The target is a barstar domain-containing protein from Pseudoduganella plicata, related to the inhibitor of the ribonuclease barnase. Its site combines a helix carrying E80, I83, Y84 and L87, a strand running through V99, F100 and S101, and a nearby helix bearing K106 and R110 (numbered along the sequence below).

Target sequence: MPRVNGPGEFVGFVKSGVSSVDDLFAELDRALAFPWYFGGNWNAVSDCLRDFQWRQETEIALVHQDVPGIANDELVLYLEILIYCILDWKKDGTRRFAVFSPSSAKAVLREIC

Starting minibinder, 73 residues: PNYIKFEVESLDEIEAALERVARDDPEEAATARRALEVLRENRGDFPGLLIRNRPFSRLILKLIPRFEDRPAQ

The predicted pose of the binder on its target:
Amino acid sequence: MPRVNGPGEFVGFVKSGVSSVDDLFAELDRALAFPWYFGGNWNAVSDCLRDFQWRQETEIALVHQDVPGIANDELVLYLEILIYCILDWKKDGTRRFAVFSPSSAKAVLREIC
Amino acid sequence: PNYIKFEVESLDEIEAALERVARDDPEEAATARRALEVLRENRGDFPGLLIRNRPFSRLILKLIPRFEDRPAQ
């Protein structure tokens, strides 16, 4: 691809101390500036992350300050959505979506997988 | 503080990883073969498959995402 320069990178931070799925939705909404019609459910999160048309940046990074403190089955669903979005953006090829966590998350992710 | 990047391979690499598990891991081989059948039959809808088929997504989470250490400087 002959892309020399892009509009840049947008970084959203999910703060430490998230303790419920509803708090996670609120953090994602704030951190990624979800549109006003965001419904606050997993389908809405997936739709927003796949769409992401309210930003012009070619690279979007979602950085977690810790592992969200939600039930393991909800955390697995979140990870599945994130994988889905990463792959969907790669398939398109024009923009990239990257996800980061602290290295301490390795142990948690190993345990639930 | 160190961060990890959540890496996810392309669809072709996911298929190759499942083929390796089906060949080399007696405990997971049957699950990997079932996942391969589902992947091959639904290739055009693959990202959506992760949400709708929990045994398949669990195997993918176990086998495909890689975590690279990134020192924070």
């Amino acid at each position: 691809m002959p892309r020399v320069n892009g509009p840049g990178e947008f970084v959203g931070f999910v703060k430490s101390g998230v303790s419920s799925v509803d708090d996670l939705f609120a953090e994602l909404d704030r951190a990624l500036a979800f549109p006003w019609y965001f419904g606050g459910n997993w389908n809405a999160v997936s739709d927003c992350l796949r769409d992401f048309q309210w930003r012009q940046e070619t690279e979007i990074a979602l950085v977690h300050q810790d592992v969200p403190g939600i039930a393991n089955d909800e955390l697995v669903l979140y990870l599945e959505i994130l994988i889905y979005c990463i792959l969907d953006w790669k398939k398109d090829g024009t923009r990239r979506f990257a996800v980061f966590s602290p290295s301490s998350a390795k142990a948690v992710l190993r345990e639930i997988c | 503080p160190n961060y990890i990047k959540f890496e996810v391979e392309s669809l072709d690499e996911i298929e190759a990883a499942l083929e390796r598990v089906a060949r080399d891991d007696p405990e997971e081989a049957a699950t990997a073969r079932r996942a391969l059948e589902v992947l091959r039959e639904n290739r055009g809808d693959f990202p959506g498959l992760l949400i709708r088929n929990r045994p398949f997504s669990r195997l993918i989470l176990k086998l495909i995402p890689r975590f690279e250490d990134r020192p924070a400087q």

All structures and binding outcomes here are computed, and none has been measured. Each variant changes the binder and is compared with the parent sequence, the best design so far. Changes carry forward only when a variant becomes the new parent.

## Variant 1: the third and fourth helices

Problem: Binder F46 rests on target L87, and L61 on target E80 and I83. L50 grazes the same helix, while I51 has no steady partner. What does F46R + L50P + I51T + L61K do?

Solution: It is predicted to diminish binding, and no reliable pose emerges. Proline may disrupt the binder's helix, and the other changes strip away nonpolar surface, but their effects cannot be separated.

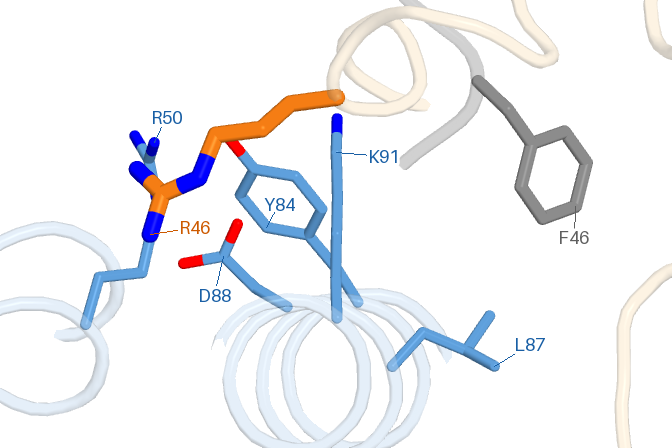
F46R laid onto the parent's pose near target Y84, L87 and D88, with the old side chain gray, the new one orange and target residues blue. In every panel, a dashed line is a polar contact in that particular model; the text goes by what most predictions agree on, which may be fewer bonds.

## Variant 2: a charge on each strand

Problem: Binder K5 lies against target F100, and D69 forms a salt bridge with target K106. How does K5I + D69Y fare?

Solution: Predicted affinity decreases, and the binder's placement is uncertain. Tyrosine cannot supply the negative charge that pairs with K106, which may contribute.

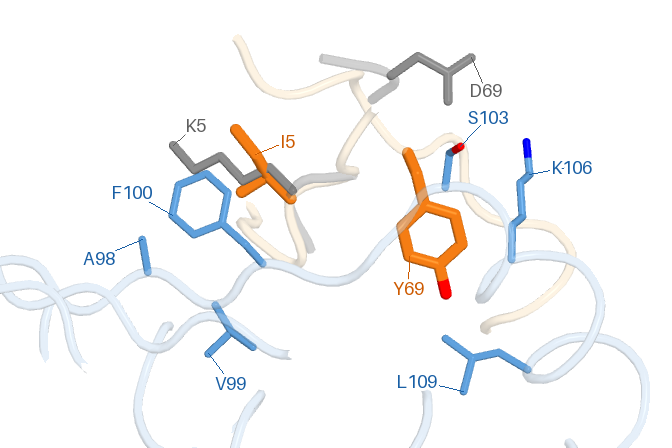
K5I + D69Y with target F100, S103 and K106.

## Variant 3: mostly basic replacements

Problem: Binder K5, F46 and P47 touch target F100, L87 and Y84 respectively, and K62 just reaches target C113. What follows from K5R + F46K + P47V + K62R?

Solution: Predicted binding is about the same. Binder R5 keeps F100 and R62 settles against C113. K46 lets go of L87, but V47 picks it up, so gains and losses may cancel.

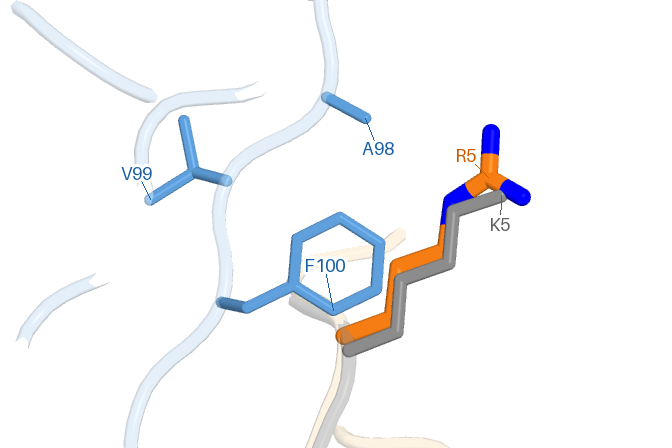
K5R beside target A98, V99 and F100.

## Variant 4: the first strand

Problem: Binder I4 and F6 make backbone hydrogen bonds to target S101 and V99, and the F6 ring sits against target L79 and I83. What about I4T + F6R?

Solution: The calculation disfavors it and yields no dependable pose. A plausible reason is that arginine brings a charge to a nonpolar patch, though I4T may share the cost.

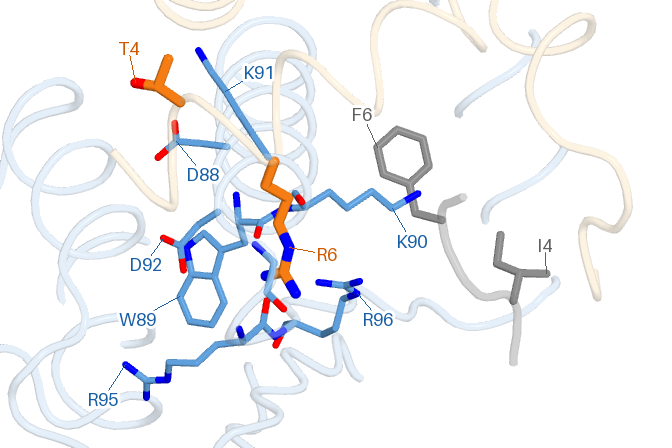
I4T + F6R laid onto the parent's pose, with target K90, K91 and R96 among the residues drawn.

## Variant 5: conservative loop changes

Problem: Binder V8 touches target I83, I86 and L87, with a backbone hydrogen bond to K90, while E9 skims L87. Does V8I + E9D matter?

Solution: Predicted affinity hardly moves. Both changes preserve the side chain's character, but the pose is too uncertain to interpret.

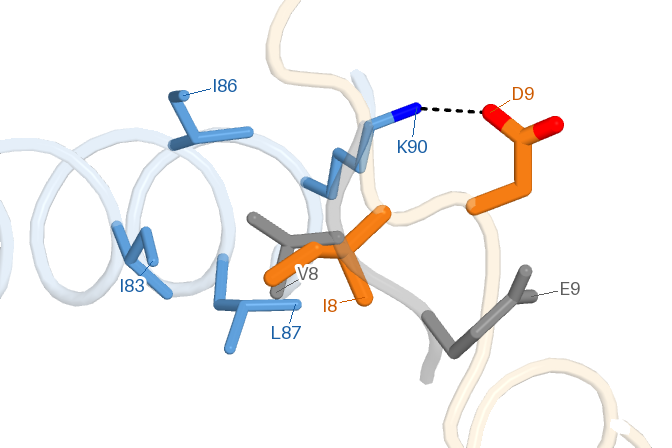
V8I + E9D near target I83, I86, L87 and K90.

## Variant 6: two nonpolar replacements

Problem: Binder Y3 covers target V63, S101 and P102 and hydrogen-bonds to Q65. E9 lies at the fringe of target L87. How does Y3I + E9M compare?

Solution: The calculation finds little difference. Isoleucine cannot make tyrosine's side-chain hydrogen bond, but without a trustworthy pose it is unclear what compensates.

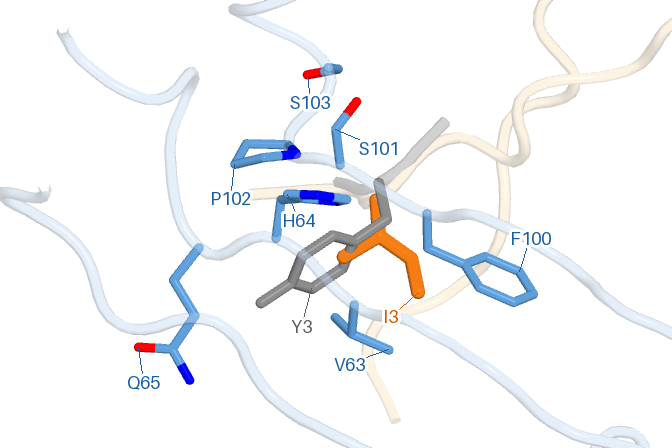
Y3I with target V63, Q65, S101 and P102.

## Variant 7: a serine and an aspartate

Problem: Binder N2 pairs its backbone with target S103, and L61 leans on target E80 and I83. What is the effect of N2S + L61D?

Solution: Predicted binding stays roughly level, with no well-defined pose. Aspartate looks like a poor neighbor for E80 and I83, so the contacts do not explain this result.

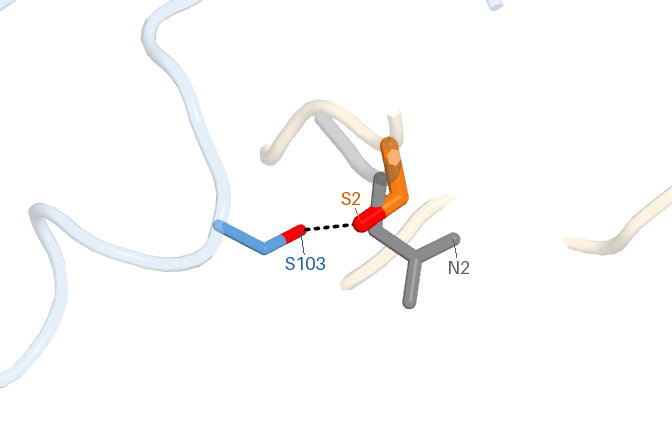
N2S beside target S103.

## Variant 8: aliphatic side chains

Problem: Binder K5 touches target F100, F6 meets target L79, I83 and V99, and K62 brushes target C113. How does K5I + F6L + K62L perform?

Solution: It is less likely to bind, by the model, and its position is unresolved. Leucine may fill the space of F6 poorly. However, both variants containing K5I are disfavored, so that change is also suspect.

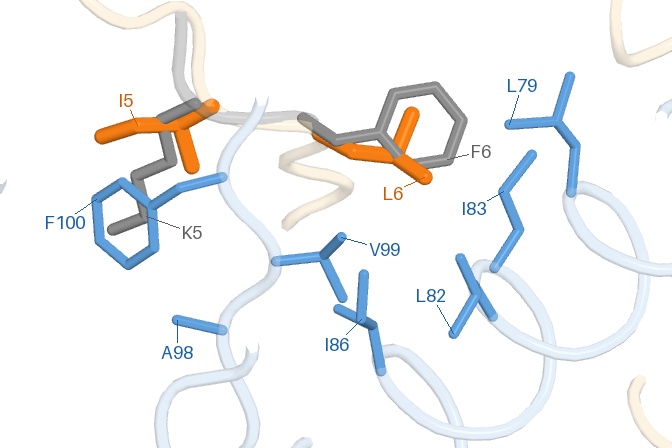
K5I + F6L with target L79, I83, V99 and F100.

## Variant 9: a charge reversal and two prolines

Problem: Binder P1 has no lasting contact, K5 lies on target F100, and P47 on target Y84. What happens with P1Q + K5E + P47L?

Solution: This combination is predicted to boost binding and becomes the parent sequence. Binder E5 retains F100 and adds a salt bridge to target R96. L47 spans target Y84 and L87, and Q1 reaches target P102. Charge pairing and broader nonpolar coverage probably help, although binder F46 and R58 lose contacts.

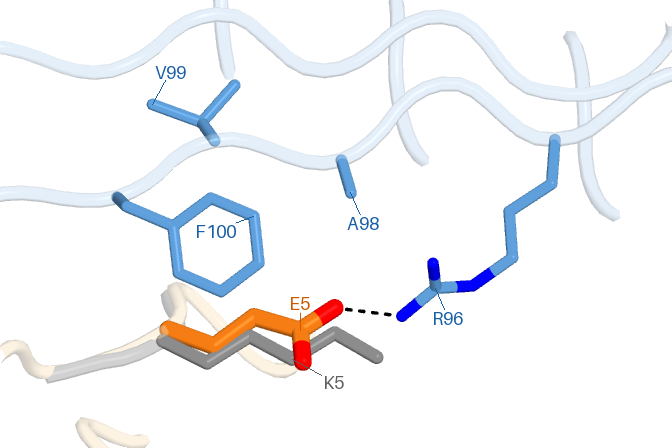
K5E with target R96 and F100.

## Variant 10: around the end of the fourth helix

Problem: Binder L11 and E41 make no steady target contact, K62 is at the edge of target C113, and P65 touches target I83. What does L11P + E41A + K62R + P65L bring?

Solution: Predicted affinity increases sharply, making this the new parent. Binder R62 rests on C113, L65 keeps I83, and both make backbone hydrogen bonds with target R110. P11 and A41 still have no stable partner, while binder V8 withdraws from target I83 and I86.

Replacing proline frees a backbone NH and alters the loop's flexibility, which may help it meet R110. K62R was also in the neutral variant 3, so any benefit from it may depend on its neighbors.

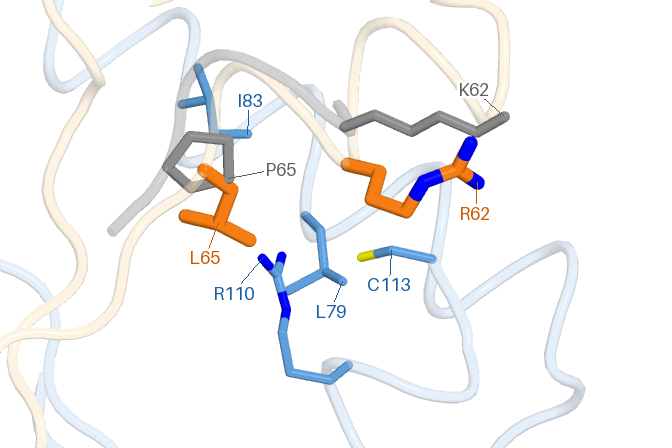
K62R + P65L with target I83, R110 and C113.

## Variant 11: exchanging isoleucine and alanine

Problem: Binder I51 now touches target Y84, while A72 has no regular contact. What comes of I51A + A72I?

Solution: The pair is strongly favored by the calculation and becomes the parent. Binder A51 still touches Y84, and I72 stays unengaged. Elsewhere, binder P11 now meets target L87 and K91, while salt bridges to target K90 and D73 disappear. The smaller residue at 51 may let the binder seat differently, though neither change is tested alone.

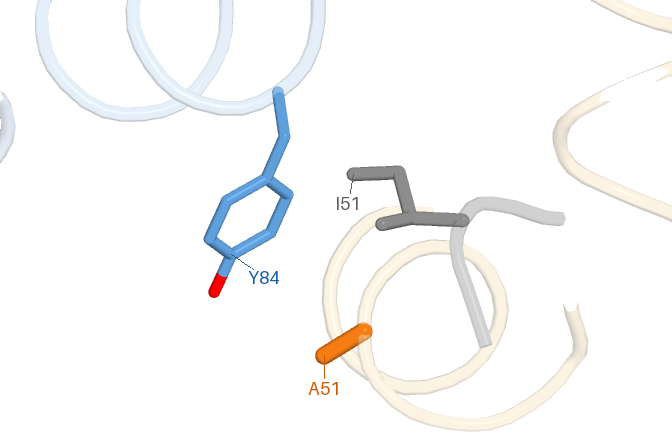
I51A beside target Y84, with the old binder laid onto the new pose.

## Variant 12: three loop positions and a ring

Problem: Binder N2 hydrogen-bonds to target S103, E9 and S10 graze target L87 and K90, and F67 lies across target K106, L109 and R110. How does N2L + E9V + S10N + F67W fare?

Solution: Predicted affinity drops steeply. Binder L2 keeps only the backbone pairing with S103, V9 skims L87, and N10 and W67 hold no steady contact. Tryptophan may be too bulky for the surface that F67 covers.

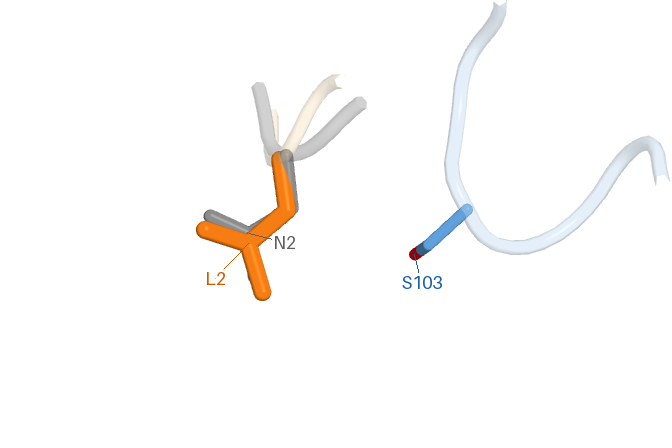
N2L beside target S103.

## Variant 13: the loop and the tail

Problem: Binder V8 touches target L87, D69 pairs with target K106, and P71 has no firm partner. What is the result of V8I + D69Q + P71L?

Solution: It is computed to be strongly unfavorable. Binder I8 adds target I83 and I86, and L71 remains free. Q69 touches K106 without a salt bridge, and binder Y3 loses target Q65 and F100. As in variant 2, removing the charge at 69 is a likely contributor.

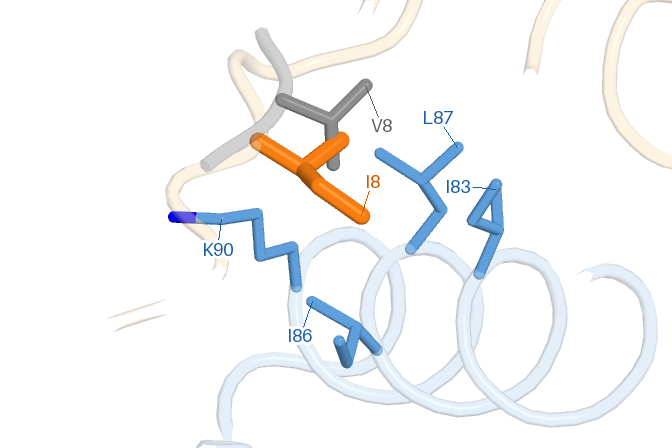
V8I with target I83, I86, L87 and K90.

## Variant 14: around the second strand

Problem: Binder L65 touches target I83 and has a backbone hydrogen bond with R110. Binder R70 rests on target F100. What does L65H + R70N do?

Solution: The variant is much less likely to bind, by the model. Binder H65 lies against target L109, R110 and C113, giving up both I83 and the hydrogen bond. N70 loses F100, as does binder Y3. The polar ring and the shorter side chain probably cover these nonpolar surfaces less well.

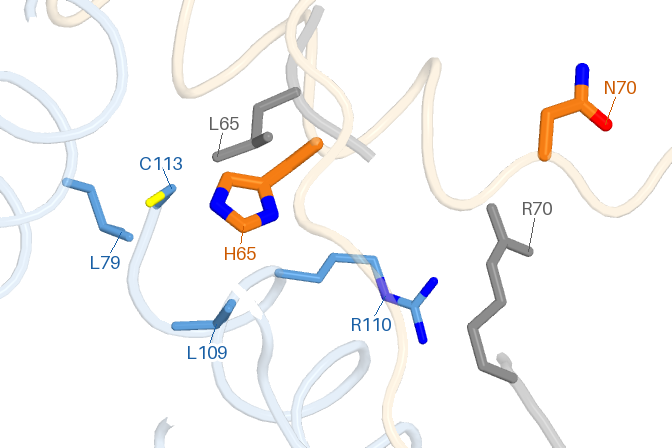
L65H + R70N with target L109, R110 and C113, the old binder laid onto the new pose.

## Variant 15: an amide and an aromatic

Problem: Binder E5 pairs with target R96 and touches F100, while V8 meets target L87. How does E5Q + V8F compare?

Solution: It is predicted to diminish binding greatly. Binder Q5 keeps F100 but loses the salt bridge, suggesting that the charge matters. F8 reaches target I83, L87 and K90, yet binder P11 loses L87 and K91, so crowding may also play a part.

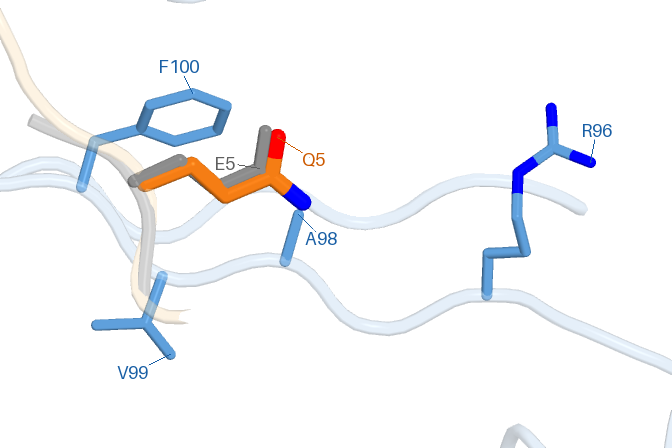
E5Q with target R96 and F100.

## Variant 16: two serines

Problem: Binder S10 only brushes target L87 and K90, and S57 sits against target E80. What about S10W + S57Y?

Solution: Predicted affinity decreases. Binder W10 covers target L87, K90 and K91, while Y57 lies along target E80, I83 and Y84 and hydrogen-bonds to that helix's backbone. These added contacts do not explain the decline, though the large rings might strain the fit.

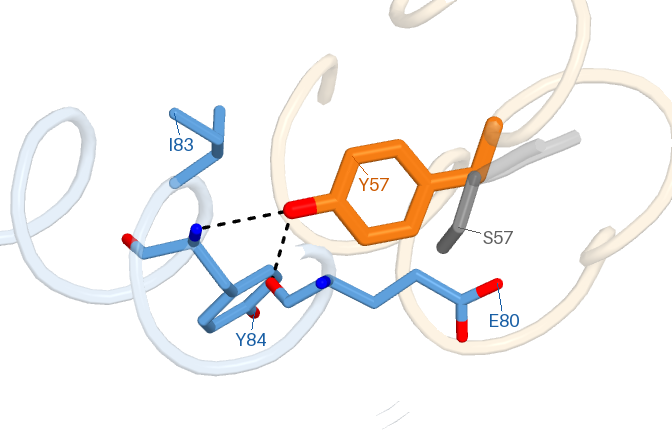
S57Y with target E80, I83 and Y84.

## Variant 17: related side chains

Problem: Binder F6 touches target L79, V99 and L109, V8 touches L87, and A51 touches Y84. Binder R54 lies on target L77 and pairs with E80. What follows from F6M + V8T + A51V + R54K?

Solution: The calculation is essentially indifferent, so the parent stays. Binder M6 keeps the backbone bond to V99 and spreads over target L79, L82, I83 and I86. T8 and V51 retain their partners, and K54 keeps the salt bridge. Preserving nonpolar bulk at 6 and positive charge at 54 apparently suffices.

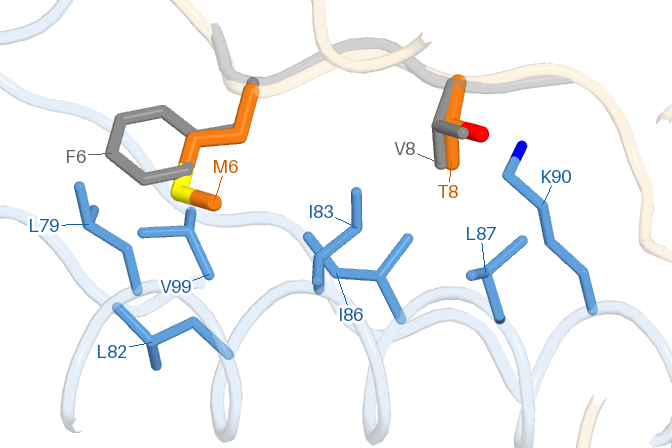
F6M + V8T with target L79, I83, L87 and V99.

## Variant 18: two arginines

Problem: Binder R54 engages target L77 and E80, and R58 rests on target V76. What is the effect of R54H + R58Q?

Solution: The calculation heavily disfavors it. Binder H54 has no lasting contact, and Q58 hydrogen-bonds to the backbone of target I112. Histidine is shorter and mostly uncharged, so it probably cannot hold E80 as arginine and lysine do.

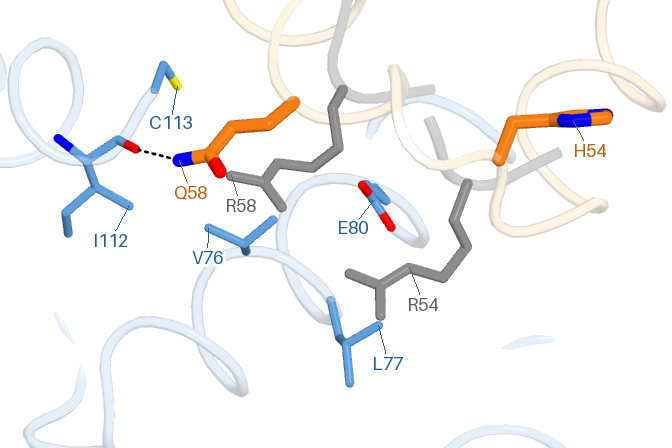
R54H + R58Q with target V76, L77, E80 and I112.

## Variant 19: larger rings and a valine

Problem: Binder Y3 touches target V63 and F100 and hydrogen-bonds to Q65. Binder P11 meets target L87, K90 and K91, while L61 sits among target L79, E80, I83 and C113, with a backbone bond to R110. How does Y3W + P11V + L61F fare?

Solution: Predicted affinity falls a long way. Binder W3 reaches target M1 and P102 but loses Q65 and F100. V11 disengages, and F61 gives up E80 and R110. The larger rings and the loss of proline's rigidity may together shift the binder.

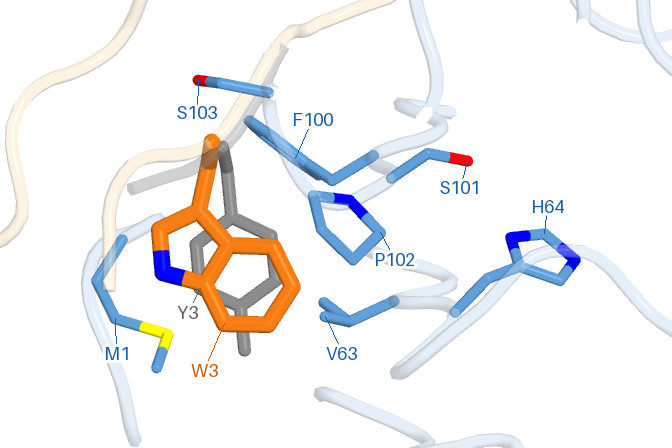
Y3W with target M1, V63, F100 and P102.

## What the target wants

The best design is variant 11, computed to be far more favorable than the start, with a confidently predicted interface. It carries P1Q + K5E + L11P + E41A + P47L + I51A + K62R + P65L + A72I.

Final sequence: QNYIEFEVESPDEIEAALERVARDDPEEAATARRALEVLRANRGDFLGLLARNRPFSRLILRLILRFEDRPIQ

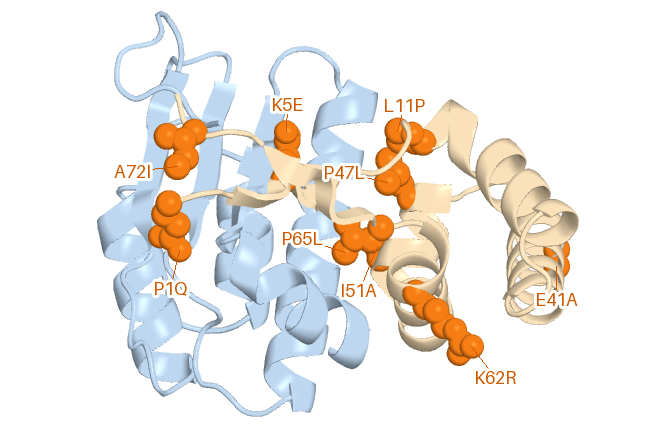
The final complex, with the target pale blue, the binder pale orange and side chains that differ from the start as orange spheres.

The predictions favor a binder strand whose positions 2, 4 and 6 pair with the backbone of target S103, S101 and V99. Along it, they favor tyrosine at 3, reaching target Q65 and F100, and phenylalanine or methionine at 6, against target L79.

They also favor complementary charges: binder E5 for target R96, D69 for target K106, and arginine or lysine at 54 for target E80.

Nonpolar side chains complete the modelled interface. Binder P11 and L47 cover target L87, a small residue at 51 meets Y84, L61 and L65 cover I83, and F67 lies on L109. The stretch around binder 61 to 65 also makes backbone hydrogen bonds with target R110.

The predictions argue against removing those charges, or placing larger rings at binder 3, 8, 10, 57, 61 or 67. Extra contact is no guide by itself, since binder position 8 regains target I83 in several strongly disfavored variants. Because changes always come in groups, each single-position preference remains an inference.